# Shaping a Minibinder for a PaaI Family Thioesterase

A phenylalanine lies exposed on a strand of the target, a PaaI family thioesterase, near a loop carrying neighboring arginines. A 77-residue minibinder is modelled against this surface. All structures here, and all changes in binding, come from computer prediction rather than laboratory measurement.

Target sequence: MDIANAFLEHLGTRLVAWETGFCRLELDIEPRHLNRQSSLQGGVTATLLDAACGYAGLITDADGQPVNALTLMLSISYHARAQEGLLIAEGRVTGGGRRIYFASAELRTADGRLVATAQGTFKRS

Starting binder: QSFNDMLSDGQKEAVMAEAREVQREAREAAARSTDPEFVRRARSTLRELSANMSEPRPDFEVFLEDYDELEKLLAGQ

The two are predicted to dock like this:
Amino acid sequence: MDIANAFLEHLGTRLVAWETGFCRLELDIEPRHLNRQSSLQGGVTATLLDAACGYAGLITDADGQPVNALTLMLSISYHARAQEGLLIAEGRVTGGGRRIYFASAELRTADGRLVATAQGTFKRS
Amino acid sequence: QSFNDMLSDGQKEAVMAEAREVQREAREAAARSTDPEFVRRARSTLRELSANMSEPRPDFEVFLEDYDELEKLLAGQ
């Protein structure tokens, strides 16, 4: 499954792994992702965490078509700055039913430093 | 397992707001429908969901089952 999202593609986000209930996204930090203090912009962090949660919960309908998901809530905790290198966002479904699901995500640097975490609530159409 | 044990306060608020919207839609659909089976199913599910949501510690699995049933019934409209 590829990323069919122009905004995520524009940021340089790559979907590197997916299976039911799990998603891994990667992004190489570039100057355009940084704020004036040369730290990853909080909005880029939020975008990666939201996408990781959303894609972790993707399913297909009876016709084999992807079922879209809408973010109802996303809560983010920022733990550390990131300034360069590879970012890894991993999302996991943590509960729910067919329509409403819950997911969490972690954003880390390649050496494992935790940059941010998220918990979210999503609705499938 | 209790609704309150599974969800943060923010998650509960989001889930409750979504459930109230689906309840509103289902009530309106039942009021306008000429299909007696749909009306009976929708009203029964609405009663169960409302009763659970009113508990101090709602049952999470029952909540999701009732919510999913209402969404399925509405999708068939």

In the starting design, binder residues Leu7, Val15 and Phe60 gather around that phenylalanine, Phe102. The binder's Tyr67 rests against target Arg99 and Ile100, while its Glu18 and Glu71 form salt bridges with target Lys123. Every mutation is in the binder, and each candidate is built from and compared with the current lead, initially the starting design.

## 1. Val15Ile and Glu18Gln

What do Val15Ile and Glu18Gln, both in helix 1, do together? Predicted binding stays about level, so the starting design remains the lead.

Ile15 keeps valine's contact with target Phe102 but loses Ile100. Gln18 picks up Ile100 and replaces the salt bridge to target Lys123 with a hydrogen bond, while binder Glu71 also loses its bridge to that lysine. New packing, including binder Phe63 on target Ile100, may offset the lost charge pairs.

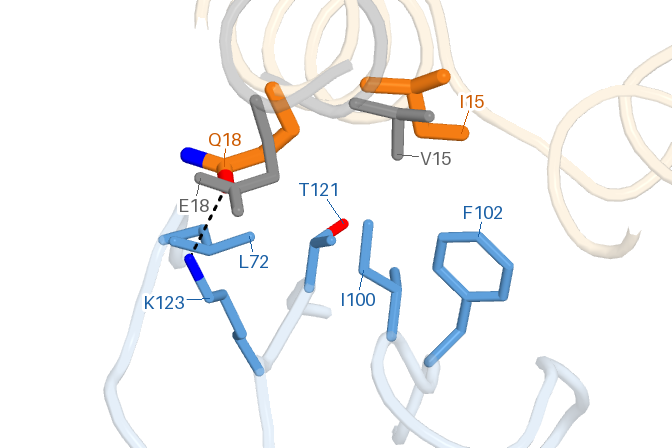
Val15Ile and Glu18Gln are shown near target Ile100, Phe102 and Lys123, with old side chains gray, new ones orange and target residues blue. These views use one predicted model apiece and draw its polar contacts as dashes; a bond that most other predictions lack is treated as absent in the text.

## 2. Asp68Gln

How does Asp68Gln in helix 3 fare? It is predicted to diminish binding and is set aside.

Asp68 only grazes the target loop at Gly97, Arg98 and Arg99. The glutamine variant cannot be placed reliably, so its contacts offer no explanation. Removing a negative charge near the arginines may cost electrostatic attraction.

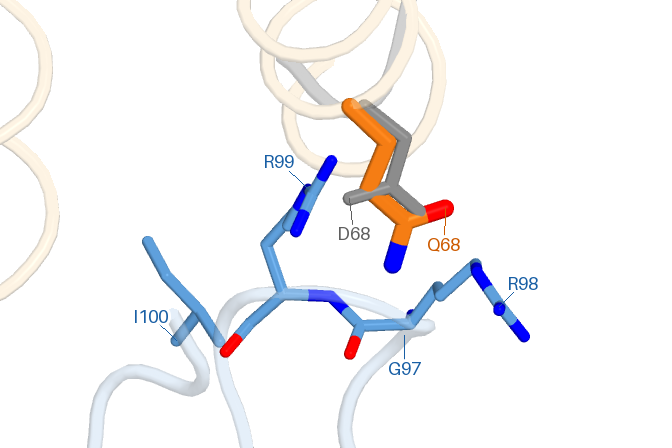
Asp68Gln is overlaid on the earlier design's pose beside target Gly97, Arg98, Arg99 and Ile100.

## 3. Lys72Asp

What follows from reversing a charge in helix 3 with Lys72Asp? A large boost in binding is predicted, and this candidate becomes the current lead.

The lysine has no lasting contact with the target, whereas the aspartate forms salt bridges with target Arg98 and Arg99. Attraction plausibly replaces repulsion beside this positive loop. Elsewhere, binder Asp68 gains a backbone hydrogen bond with target Arg99, Tyr67 hydrogen-bonds to target Lys123, and Leu64 reaches target Phe102.

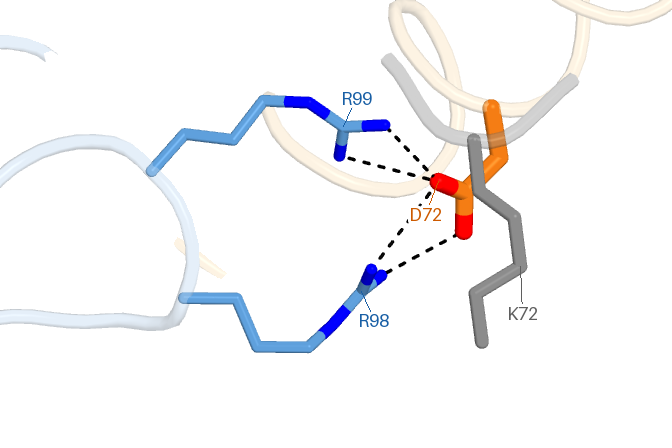
Lys72Asp is shown with target Arg98 and Arg99.

## 4. Leu64Asn

Does Leu64Asn, a polar substitution in helix 3, matter? Computed binding is essentially unchanged, and the lead keeps its leucine.

Leu64 lies against target Gly96, Ile100 and Phe102, while asparagine merely brushes Gly97, Arg98 and Ile100. Binder Phe3 and Gln11 also lose touch with target Phe102. However, binder Phe60 gains packing on target Gly96 and Phe102, which may compensate.

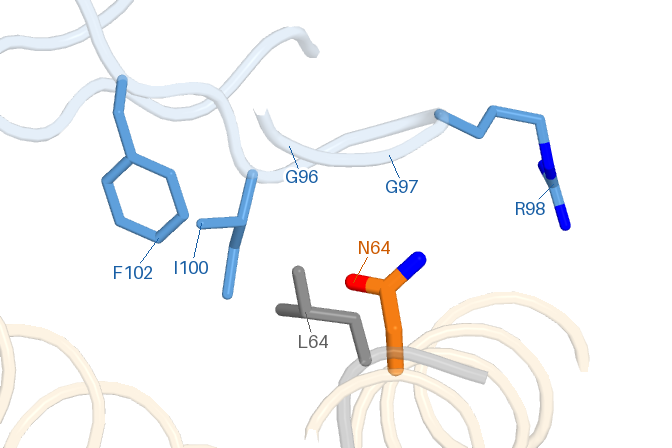
Leu64Asn appears among target Gly96, Gly97, Arg98, Ile100 and Phe102.

## 5. Met6Tyr and Asp72Pro

What happens when Met6Tyr, in the binder's opening loop, accompanies Asp72Pro? The pair diminishes predicted binding, and neither mutation is kept.

Tyrosine loses methionine's faint contact with target Thr94. Proline gives up the salt bridges to target Arg98 and Arg99 and may also distort helix 3. New bridges from binder Glu18 and Glu25 to Arg99 apparently fall short of compensating, though the mutations' effects cannot be separated.

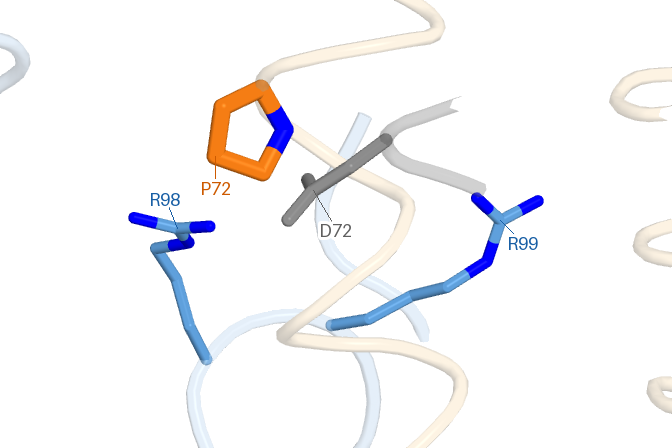
Asp72Pro is drawn beside target Arg98 and Arg99.

## 6. Leu7Phe and Ala14Thr

How does the interface respond to Leu7Phe in the opening loop and Ala14Thr in helix 1? Binding is expected to diminish, so the lead stands.

Phenylalanine meets target Phe102, as leucine does. Threonine retains alanine's contact with target Thr121 and adds target Leu72 and Met73. Meanwhile, binder Ser8 loses its hydrogen bond to target Gln119, and binder Leu64 leaves Phe102. Extra bulk at either position may shift how the binder sits.

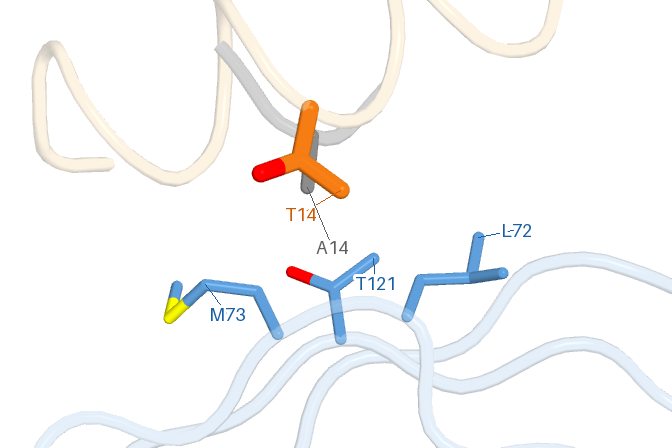
Ala14Thr is shown with target Leu72, Met73 and Thr121.

## 7. Phe3Leu

What is the effect of Phe3Leu in the opening loop? It is predicted to boost binding and joins Asp72 in the current lead.

Phenylalanine covers target Gly95, Gly96 and Phe102, whereas leucine touches only Phe102. Binder Leu64 also loses its contact with that ring. The contacts do not explain the gain, although a smaller hydrophobic side chain may be easier to accommodate.

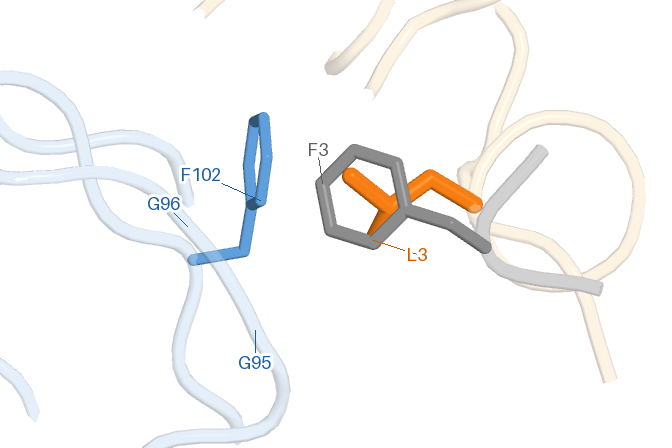
Phe3Leu appears beside target Gly95, Gly96 and Phe102.

## 8. Asp72Ser

How does the small, neutral side chain of Asp72Ser compare? Modelled binding diminishes, and aspartate stays.

Serine only skims target Arg98 and cannot form aspartate's salt bridges. Binder Asp68 loses its own bridge to target Arg99, although binder Glu71 gains one. Polarity alone seems insufficient at this position.

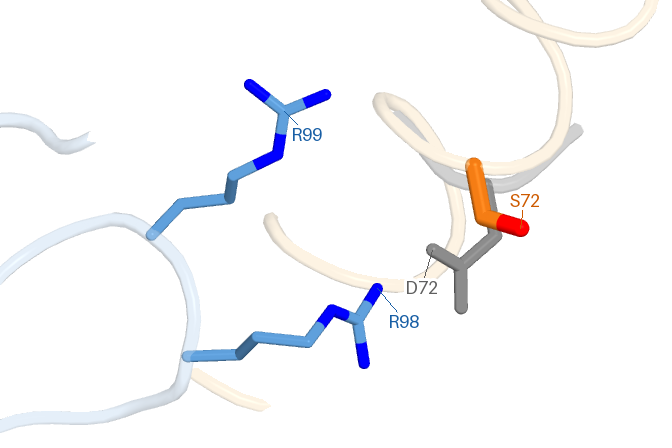
Asp72Ser is shown near target Arg98 and Arg99.

## 9. Ser8Asp and Lys12Arg

What comes of pairing Ser8Asp in the opening loop with Lys12Arg in helix 1? Together they are predicted to diminish binding, and both are dropped.

Aspartate preserves serine's hydrogen bond to target Gln119, and neither side chain at binder position 12 steadily engages the target. Binder Leu3 and Met6 even gain contacts, with target Gly95 and Thr94 respectively, leaving the decline unexplained.

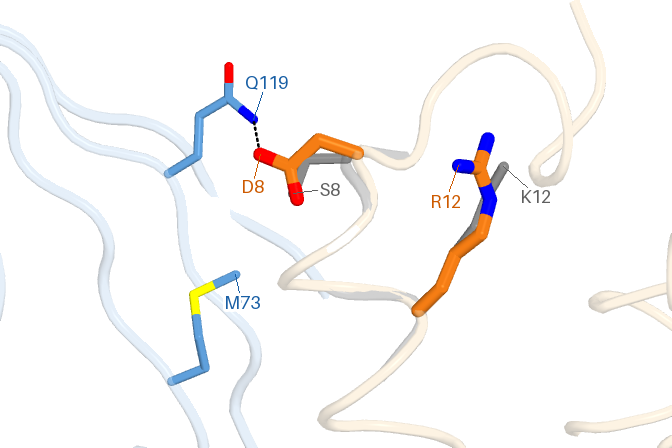
Ser8Asp and Lys12Arg are drawn with target Met73 and Gln119.

## 10. Asp72Glu

What if Asp72Glu keeps the charge but lengthens the side chain? Predicted binding diminishes sharply, and the lead retains aspartate.

Glutamate holds neither target Arg98 nor Arg99. Binder Asp68 also loses its salt bridge and backbone hydrogen bond with Arg99. Since both acids carry the same charge, the likely difference is geometry: the shorter one seems to place its carboxylate where the arginines can reach it.

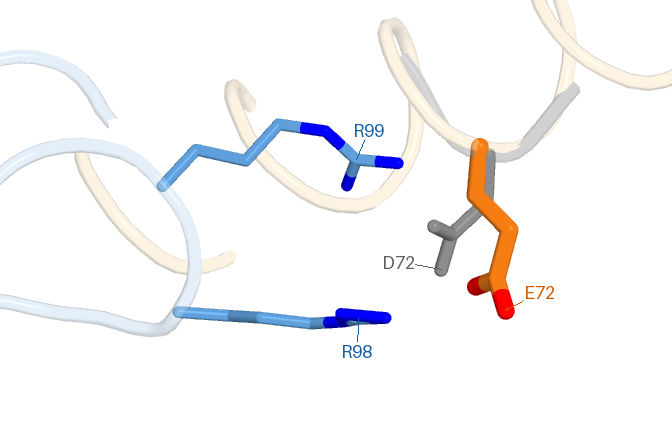
Asp72Glu appears with target Arg98 and Arg99.

## 11. Ala17Arg and Asn52Val

Where do Ala17Arg in helix 1 and Asn52Val in helix 2 leave the design? They boost computed binding, and both pass into the current lead.

Arg17 lightly touches target Leu72, where alanine makes no stable contact. Binder position 52 has no steady target contact in either form. Binder Met6 gains packing on target Thr94, while Glu18 loses it on target Ile100. These small shifts explain little, and neither mutation can be credited alone.

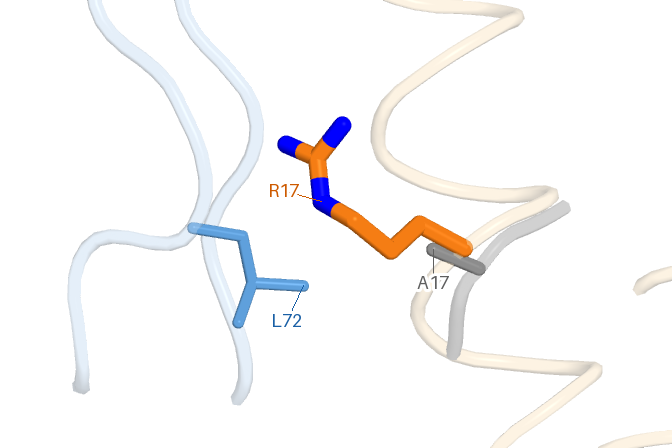
Ala17Arg is shown beside target Leu72.

## 12. Leu7Val

How does Leu7Val in the opening loop perform? It is predicted to diminish binding greatly, so leucine remains.

Both side chains contact target Phe102. With valine, binder Met6 leaves target Thr94, while Leu3 gains target Gly95 and Gln11 hydrogen-bonds to the backbone of target Ala103. These changes do not account for so large a loss. Perhaps the shorter, beta-branched valine fits the ring less well or reshapes the loop.

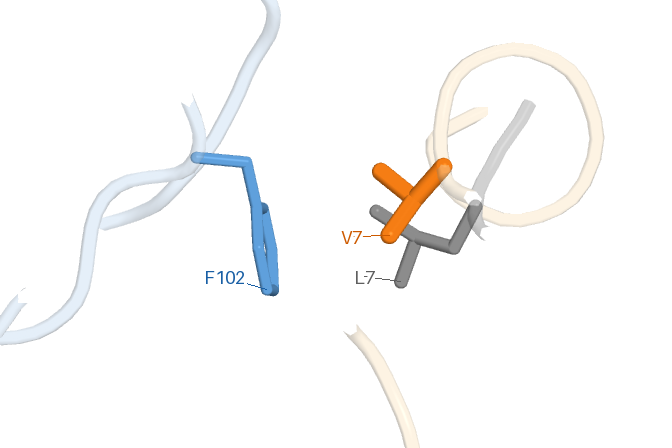
Leu7Val is drawn next to target Phe102.

## 13. Glu18Leu and Asp68Glu

What results from Glu18Leu in helix 1 combined with Asp68Glu in helix 3? The prediction is for strongly diminished binding, and neither is carried forward.

Leu18 lies against target Ile100 and Lys123 but cannot form glutamate's salt bridge. Glu68 hydrogen-bonds to the backbone of target Arg98 and Arg99, yet lacks aspartate's bridge to Arg99. Either lost charge pair, or both, could be responsible.

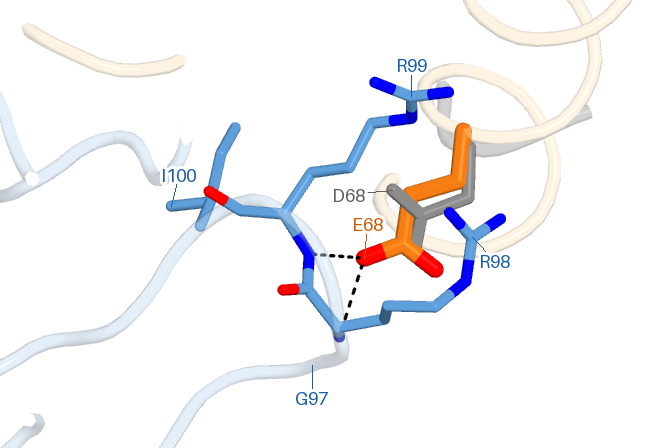
Asp68Glu is shown alongside target Gly97, Arg98, Arg99 and Ile100.

## 14. Tyr67Asn

What does Tyr67Asn change in helix 3? It diminishes modelled binding, and the lead keeps tyrosine.

Tyrosine spreads across target Arg99 and Ile100 and hydrogen-bonds to target Lys123. Asparagine scarcely reaches Ile100, and binder Val15 loses its contact there too. The small amide probably lacks the surface and length to fill both roles.

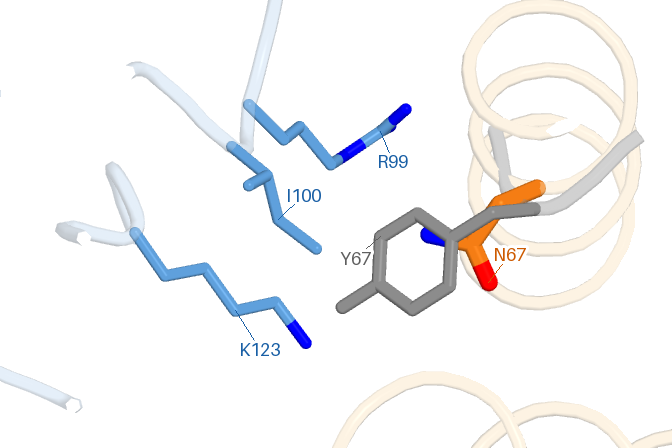
Tyr67Asn appears with target Arg99, Ile100 and Lys123.

## 15. Arg17Lys

Does exchanging positive side chains through Arg17Lys make a difference? Binding is predicted to hold steady, so arginine stays.

The marginal contact between this helix 1 position and target Leu72 disappears with lysine, suggesting that it contributes little. Whether the positive charge matters remains open, since both residues carry it.

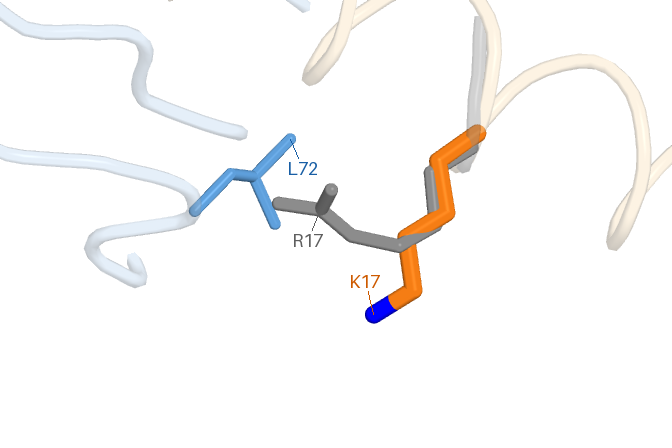
Arg17Lys is shown near target Leu72.

## 16. Met6Asp and Glu71Asp

How do Met6Asp in the opening loop and Glu71Asp in helix 3 work out? Computed binding is greatly diminished, and the lead is unchanged.

Asp6 loses methionine's packing on target Thr94. Asp71 keeps the salt bridge to target Lys123 and adds one to target Arg99, but binder Asp68 loses its bridge and backbone hydrogen bond with that arginine. The cost may come from lost packing, competition between the acids, or both.

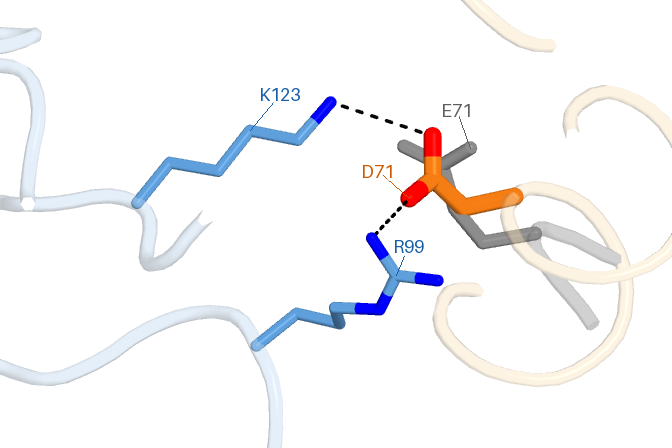
Glu71Asp is drawn with target Arg99 and Lys123.

## The best design and what the target favors

Candidate 11 ranks highest, carrying Phe3Leu, Ala17Arg, Asn52Val and Lys72Asp. It is predicted to bind far better than the starting design, and its interface is modelled with confidence.

Final binder: QSLNDMLSDGQKEAVMREAREVQREAREAAARSTDPEFVRRARSTLRELSAVMSEPRPDFEVFLEDYDELEDLLAGQ

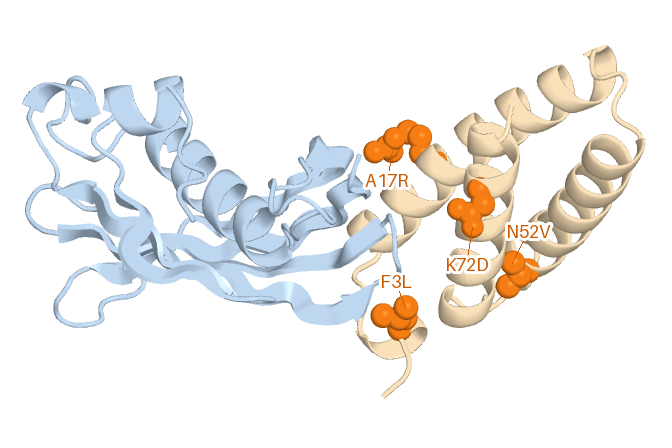
The final complex is shown with the target pale blue, the binder pale orange and side chains that differ from the start as orange spheres.

The predictions favor short acids facing target Arg98 and Arg99. Binder position 72 is the clearest case, where aspartate outranks lysine, serine and glutamate as single changes. Aspartate is also preferred at position 68, on less complete evidence.

Around target Phe102 and Ile100, they favor hydrophobic side chains of suitable shape. Leucine outranks phenylalanine at binder position 3 and valine at position 7, while Tyr67 supplies both packing and a hydrogen bond. Binder Val15 and Leu64 complete this patch, though position 64 tolerates asparagine.

The favored design also keeps Glu18 and Glu71 paired with target Lys123, and Met6, Gln11 and Ala14 against the target's strands, although no candidate isolates their contributions. The predictions argue against neutralizing the loop-facing aspartates, lengthening Asp72, or shrinking Leu7 or Tyr67. At this site, they reward side chains that match in reach and shape as well as chemistry.